The target is an ABM domain-containing protein from Streptomyces.

Target sequence: MPLPETNDAGRGSVMFVNRFTLSGSAEDFEAAFAGTAEFLCRRPGFRWHTLLVPAETGHRAAGTRPQYVNVAVWDDEASFRAALAHPNFPAHAAALRALSTSEPALYRHRQVRVAPDVPAPSGPGGWSV

Starting minibinder sequence: SLTEEEKAAAEAAAHKALIEKLVKEYKEKNGGKASDDEISNYTAKLEWDGAPLTEEELKKKLQ

Predicted structure:
């Protein structure tokens, strides 16, 4: 019996990871990032994102700039690339660059595990990323 | 009398053309041996930096 395909649609969903080192205030950066995210989340193929800071609890901006990481998932590389090709994207990128440097990288899934008792989100396989 | 929107579109188009040129050069320098994944990651880094940088500045970021 053939097993389900695991990866030739395997140019399927992509995960874009971008690490930011702030040169401006965290407040200004989060505002600019929210504007960028609002634009990007409306592009075809966007799935979800999360903007992260280190889990150093209790540590606020008292003399320390956090390093932010954004993780965003898109339906496929073509959708991701189309979003960045949109004529309005460069202004968002410039706003973030005024406040930070970034280290972007594009990833594809190699292994995915979901806890056995997690309800299936959609589709066969019981996971979607 | 270009609008700000028309200027932004022209700058985006010029930046896209620069990215395409740099990606073509990357492929040629690697003698056609760069994998699709390597090309995609290189391209994504250039596209994310989005605001117009000179060719020299972009190459510096990719070293």
């Amino acid at each position: 019996m053939p097993l389900p395909e695991t990866n030739d649609a395997g140019r399927g969903s992509v995960m874009f990871v971008n690490r930011f080192t702030l040169s401006g205030s965290a407040e200004d950066f989060e505002a600019a990032f929210a504007g960028t995210a609002e634009f990007l989340c409306r592009r075809p193929g966007f799935r979800w994102h999360t903007l992260l800071v280190p889990a150093e609890t209790g540590h606020r901006a008292a003399g320390t700039r956090p390093q932010y990481v954004n993780v965003a998932v898109w339906d496929d590389e073509a959708s991701f690339r189309a979003a960045l090709a949109h004529p309005n994207f460069p202004a968002h990128a410039a706003a973030l660059r005024a406040l930070s440097t970034s280290e972007p990288a594009l990833y594809r899934h190699r292994q995915v595990r979901v806890a056995p008792d997690v309800p299936a989100p959609s589709g066969p396989g019981g996971w979607s990323v | 009398s270009l609008t700000e929107e028309e200027k932004a579109a022209a700058e985006a188009a010029a930046h896209k053309a620069l990215i395409e040129k740099l990606v073509k050069e990357y492929k040629e320098k690697n003698g056609g041996k760069a994998s699709d994944d390597e090309i995609s990651n290189y391209t994504a880094k250039l596209e994310w930096d989005g605001a117009p940088l000179t060719e020299e500045e972009l190459k510096k970021k990719l070293q």

All structures and changes in binding described here are computational predictions, not experimental observations.

The first step changes binder His15 to Arg and Asp49 to Glu, and the pair is predicted to stabilize the complex. In the binder's first helix, His15 has no lasting contact, whereas Arg15 hydrogen-bonds to the backbone of target Leu84. In the second helix, position 49 trades a hydrogen bond from its backbone to target Arg97 for one to target Ser102. Binder Asn41 also settles against target Ala105. Longer reach may help at both edited positions, but their effects cannot be separated. Both edits enter the working design.

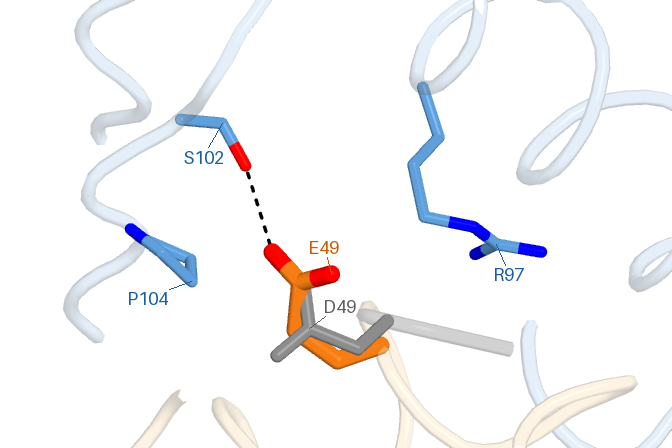
Asp49 to Glu near target Arg97, Ser102 and Pro104, with the old side chain gray, the new one orange and target residues blue. Dashes in these pictures mark polar contacts in a single prediction; a bond that most other predictions lack is treated as absent in the text.

Changing binder Arg15 to Asn ranks worse. The hydrogen bond to the backbone of target Leu84 gives way to a glancing contact with target Pro90, and binder Asn41 loses its packing against target Ala105. Asparagine can donate hydrogen bonds but is probably too short to span this gap, so Arg15 stays.

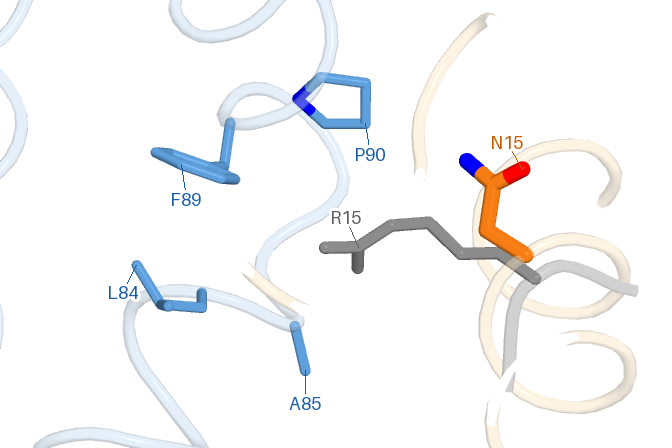
Arg15 to Asn, with target Leu84, Ala85, Phe89 and Pro90.

Glu11 to Gln, in the binder's first helix, ranks better and joins the working design. The edit removes a negative charge while keeping the side chain's size. Neither residue holds a contact with the target, so the contacts do not explain the gain.

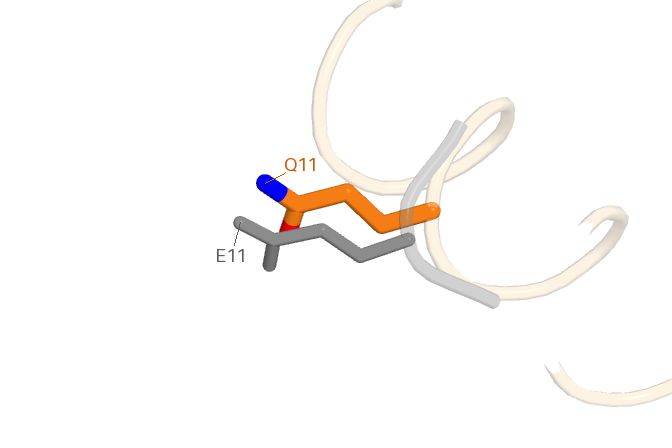
Glu11 to Gln, with no target residue near enough to draw.

Shortening Glu47 to Asp in the binder's second helix is predicted to destabilize the complex greatly. Glutamate lies against target Arg81 and Leu84. Aspartate keeps the Leu84 contact and meets Arg81 through a salt bridge instead of packing, while binder Arg15 shows its intermittent bond to the Leu84 backbone. With the charge unchanged, the loss suggests that glutamate's extra methylene matters for the fit. Glu47 is retained.

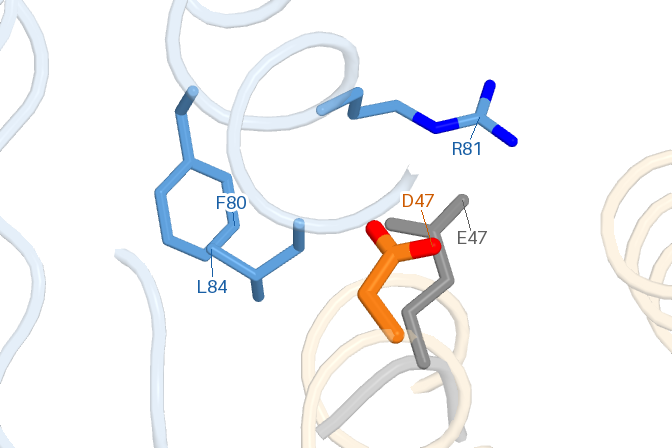
Glu47 to Asp beside target Phe80, Arg81 and Leu84.

The next step, Ser40 to Gly in the same helix, ranks far worse. Serine hydrogen-bonds to target Glu77, while glycine only grazes target Arg81. Losing the hydroxyl probably costs a useful polar anchor, and glycine's flexibility may also weaken the helix. The working design keeps Ser40.

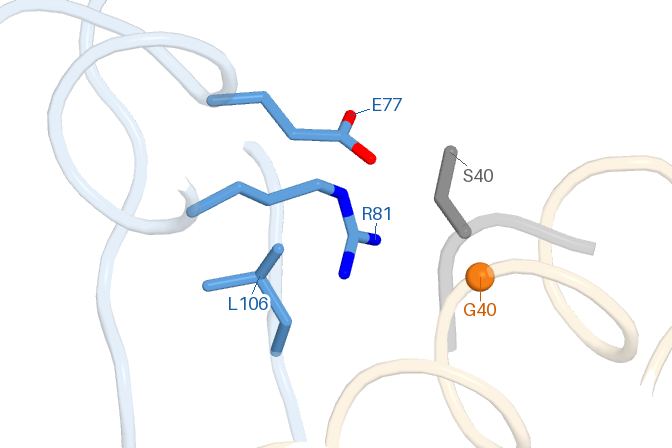
Ser40 to Gly, with target Glu77, Arg81 and Leu106.

With Lys16 to Phe in the binder's first helix, the complex is predicted to be much less stable. Neither side chain engages the target consistently. Elsewhere, binder Pro52 leaves target Ala93 and binder Lys61 approaches the like-charged target Arg97, although binder Ala51 gains contact with target Pro90 and binder Arg15 bonds to the backbone of target Leu84. The penalty seems indirect, and the edit is dropped.

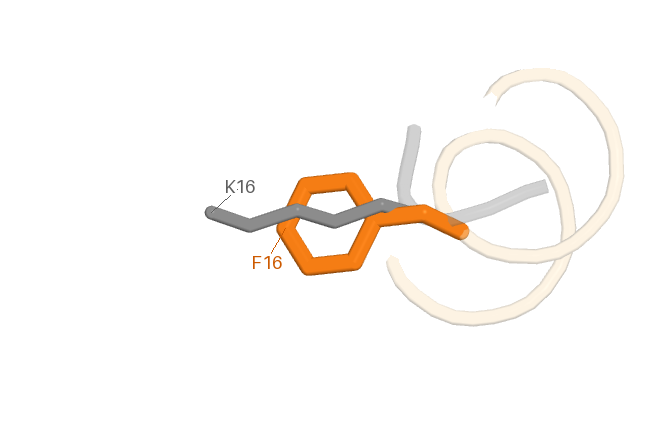
Lys16 to Phe, with no target residue within drawing range.

Pro52 to Val, at the end of the binder's second helix, is predicted to stabilize the complex substantially. Both residues rest on target Ala93, Ala94 and Arg97, so the new contacts lie elsewhere. Binder Arg15 bonds to the backbone of target Leu84 and lies against target Pro90, and binder Lys45 hydrogen-bonds to the backbone of target Pro104. Valine remains nonpolar while lifting proline's backbone constraint, which may let the binder seat better. Val52 is carried forward.

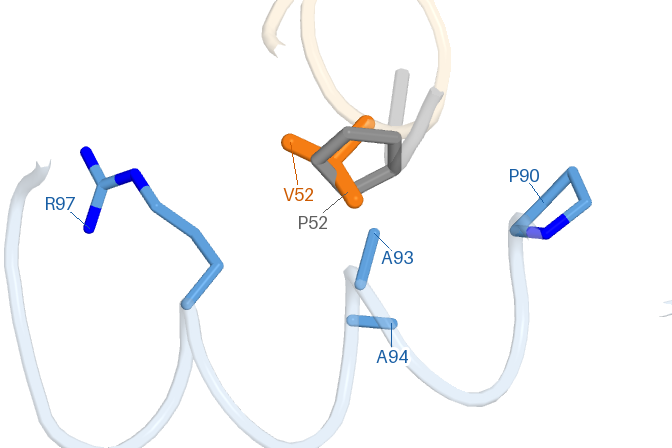
Pro52 to Val among target Pro90, Ala93, Ala94 and Arg97.

Binder Glu47 to Asp, now made on the working design containing Val52, ranks far worse. Here glutamate contacts target Arg81 and Leu84 and forms a salt bridge with Arg81. With aspartate, the binder adopts a different pose in which that residue pairs with target Arg97. The shorter acid has now fared poorly in two backgrounds, which supports a need for length as well as the decision to keep Glu47.

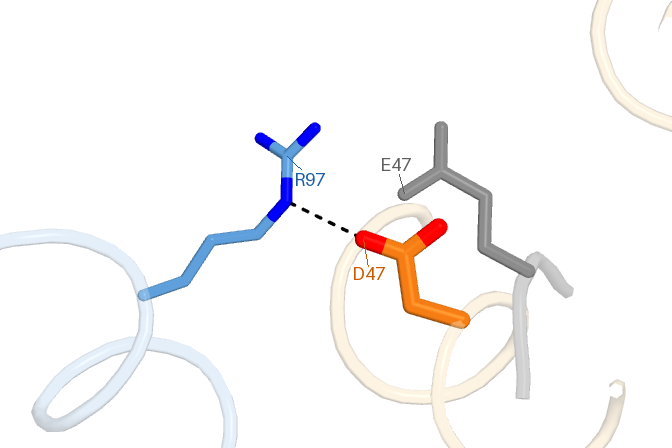
Glu47 to Asp with target Arg97, the old binder overlaid on the new pose.

Combining binder Lys16 to Phe with Leu53 to Lys is predicted to be strongly destabilizing. Phe16 now reaches target Ala85, and binder Trp48 adds contact with target Asn18. In the loop, however, Lys53 puts a positive charge near target Arg97, which leucine only brushed. Binder Glu49 loses its hold on target Ser102 and Pro104, and binder Lys61 loses its bond to the Ser102 backbone. Repulsion is plausible, but Phe16 was harmful alone earlier, so the blame cannot be assigned to Lys53. Neither edit is kept.

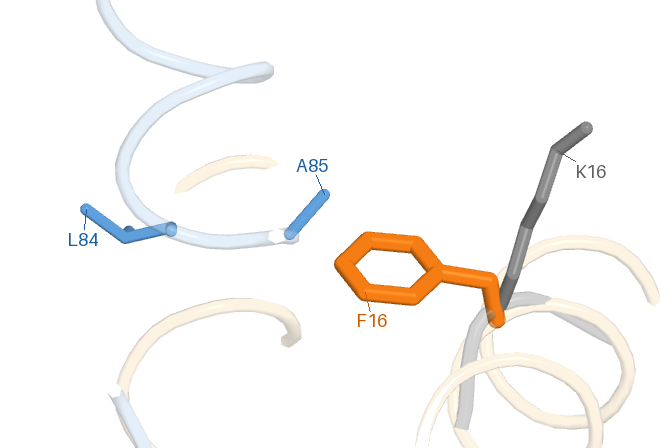
Lys16 to Phe next to target Leu84 and Ala85.

Binder Leu53 to His, on its own, ranks far worse and is discarded. Either side chain makes only slight contact with target Arg97. Binder Arg15 gains a bond to the backbone of target His86, but binder Lys45 loses its bond to target Pro104, and binder Glu49 disengages from target Ser102 and Pro104. Since both replacements of Leu53 coincide with lost Glu49 contacts, leucine may support the local fold that presents that residue.

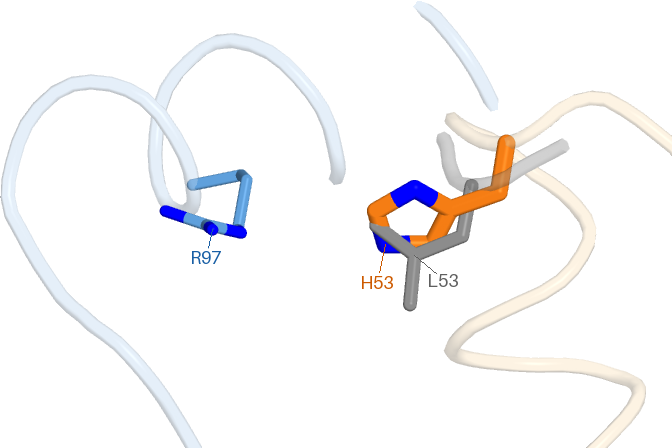
Leu53 to His near target Arg97.

A step pairing binder Lys45 to Gln with Val52 to Gly is predicted to destabilize the complex. Gln45 preserves lysine's packing and hydrogen bond with target Pro104. Gly52 gives up valine's seat on target Ala93, Ala94 and Arg97, merely skimming Pro90 and Arg97. Binder Ala51 and Leu53 gain contacts with Arg97, while binder Arg15 parts from target Pro90 and binder Lys61 from target Ser102. The missing valine side chain is the likelier cause, and the working design is unchanged.

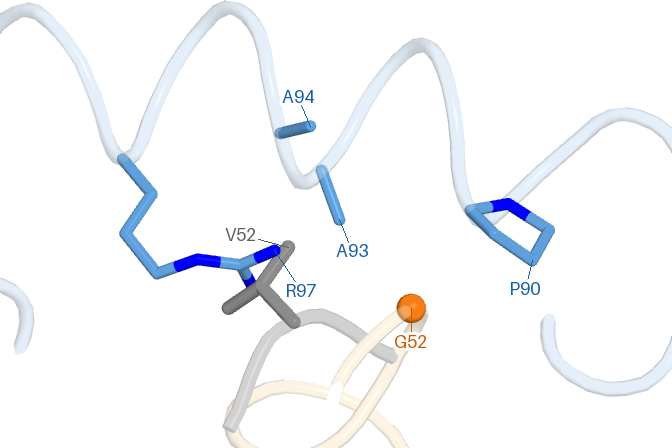
Val52 to Gly, with target Pro90, Ala93, Ala94 and Arg97.

Thr43 to Arg and Lys45 to Tyr, both in the binder's second helix, together rank worse. Arg43 lies against target Arg81 as threonine did, but brings a like charge close to it. Tyr45 still rests on target Pro104, without lysine's hydrogen bond to its backbone. Binder Ala12 also loses contact with target Pro87, and binder Trp48 its bond to target Ser102. Either edit could be responsible, and both are set aside.

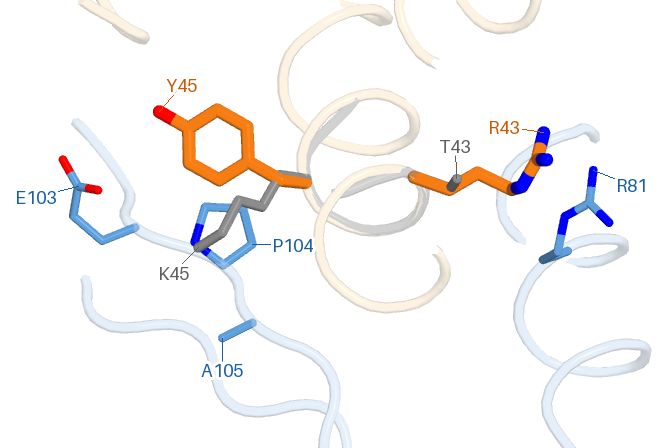
Lys45 to Tyr and Thr43 to Arg, with target Arg81, Glu103, Pro104 and Ala105.

Binder Lys45 to Gln alone leaves the predicted stability about the same. Glutamine reproduces both the packing against target Pro104 and the hydrogen bond to its backbone, so a flexible donor appears sufficient without a positive charge. This also points to Val52 to Gly as the damaging edit in the earlier pair. With no clear gain, Lys45 remains.

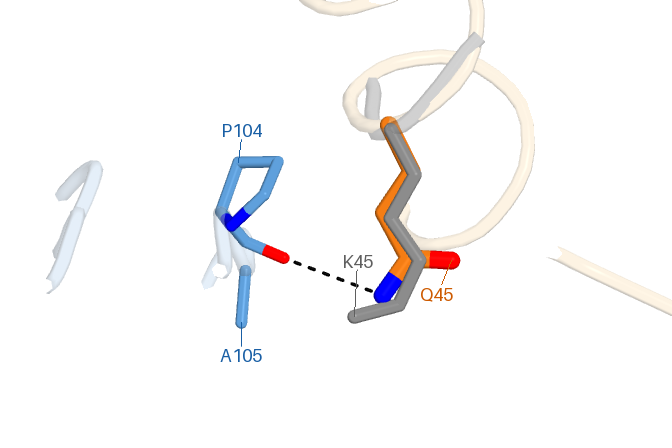
Lys45 to Gln beside target Pro104 and Ala105.

Reversing a charge with binder Glu49 to Arg ranks far worse. Glutamate hydrogen-bonds to target Ser102 and rests against target Pro104, whereas the arginine variant cannot be placed reliably on the target. Its bulk or charge may be at fault, but there are no dependable contacts to interpret. The edit is rejected.

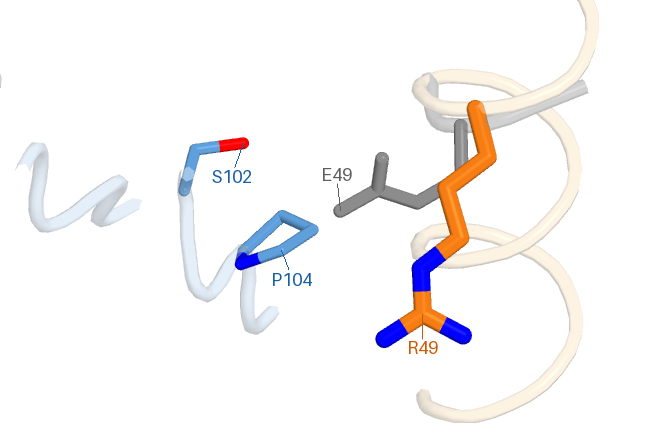
Glu49 to Arg, with target Ser102 and Pro104.

Binder Glu49 to Ser is predicted to destabilize the complex markedly. Serine loses the hydrogen bond to target Ser102 and scarcely reaches target Pro104, and an added contact between binder Trp48 and target Asn18 does not compensate. Serine lacks both the length and the charge of glutamate, and either could matter. Glu49 stays.

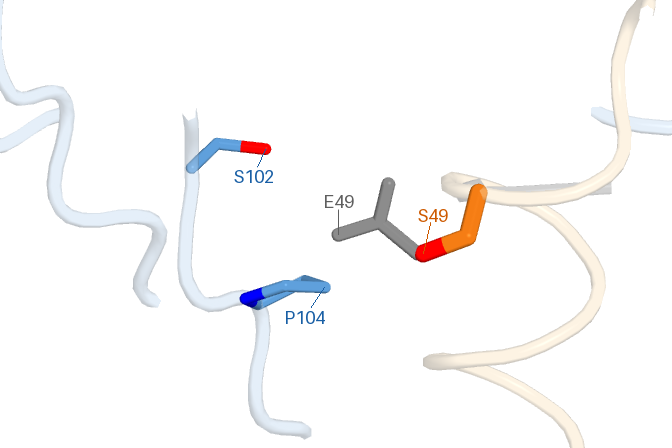
Glu49 to Ser near target Ser102 and Pro104.

Changing binder Glu49 to Gln ranks far below the working design and is not adopted. The pose shifts, leaving glutamine only faintly touching target Ser102 and Pro104. Binder Lys45 loses its bond to the Pro104 backbone, and binder Ala12 and Ala51 come away from target Pro87 and Pro90, respectively. Glutamine is nearly the size of glutamate, so reach alone seems insufficient. Together with arginine and serine, it suggests that the carboxylate, a strong hydrogen-bond acceptor, is important.

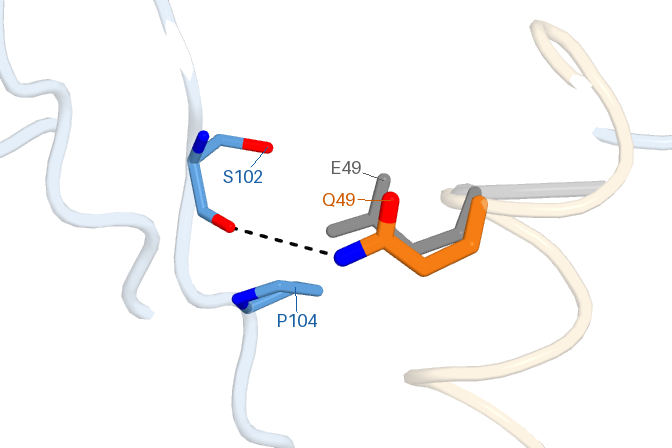
Glu49 to Gln beside target Ser102 and Pro104.

The best design overall carries Glu11 to Gln, His15 to Arg, Asp49 to Glu and Pro52 to Val. It ranks far better than the start, and its interface is predicted with confidence.

Final sequence: SLTEEEKAAAQAAARKALIEKLVKEYKEKNGGKASDDEISNYTAKLEWEGAVLTEEELKKKLQ

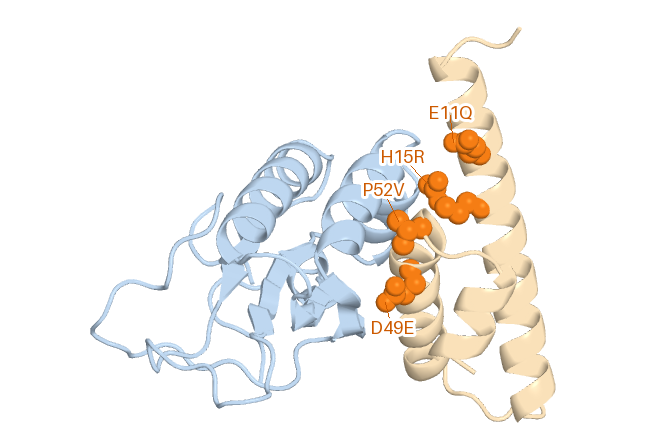
The final complex, with the target pale blue, the binder pale orange and side chains that differ from the start as orange spheres.

For this target, the predictions favor a binder helix with a nonpolar center and closely fitted polar neighbors. Binder Trp48 sits against target Phe16, Phe20, Leu84, Phe89, Leu96 and Pro104, and binder Ala44 against target Phe80 and Leu106. Binder Asp37 forms a salt bridge with target Arg108, and binder Asn41 bonds to the backbone of target Leu106. These positions were never edited, so their importance is inferred from the structure alone.

Around that center, the favored binder has serine at 40 for target Glu77, glutamate at 47 for target Arg81, and glutamate at 49 for target Ser102. It also has a donor such as lysine or glutamine at 45 for target Pro104, valine at 52 against target Ala93, Ala94 and Arg97, and arginine at 15 to reach the backbone of target Leu84. Binder Gln11, Lys16 and Leu53 are preferred despite little or no direct contact. The predictions argue against shortening the long polar side chains, placing glycine at 40 or 52, and removing the acid at 49. More tentatively, since the evidence comes from paired edits, they disfavor new positive charges beside target Arg81 and Arg97.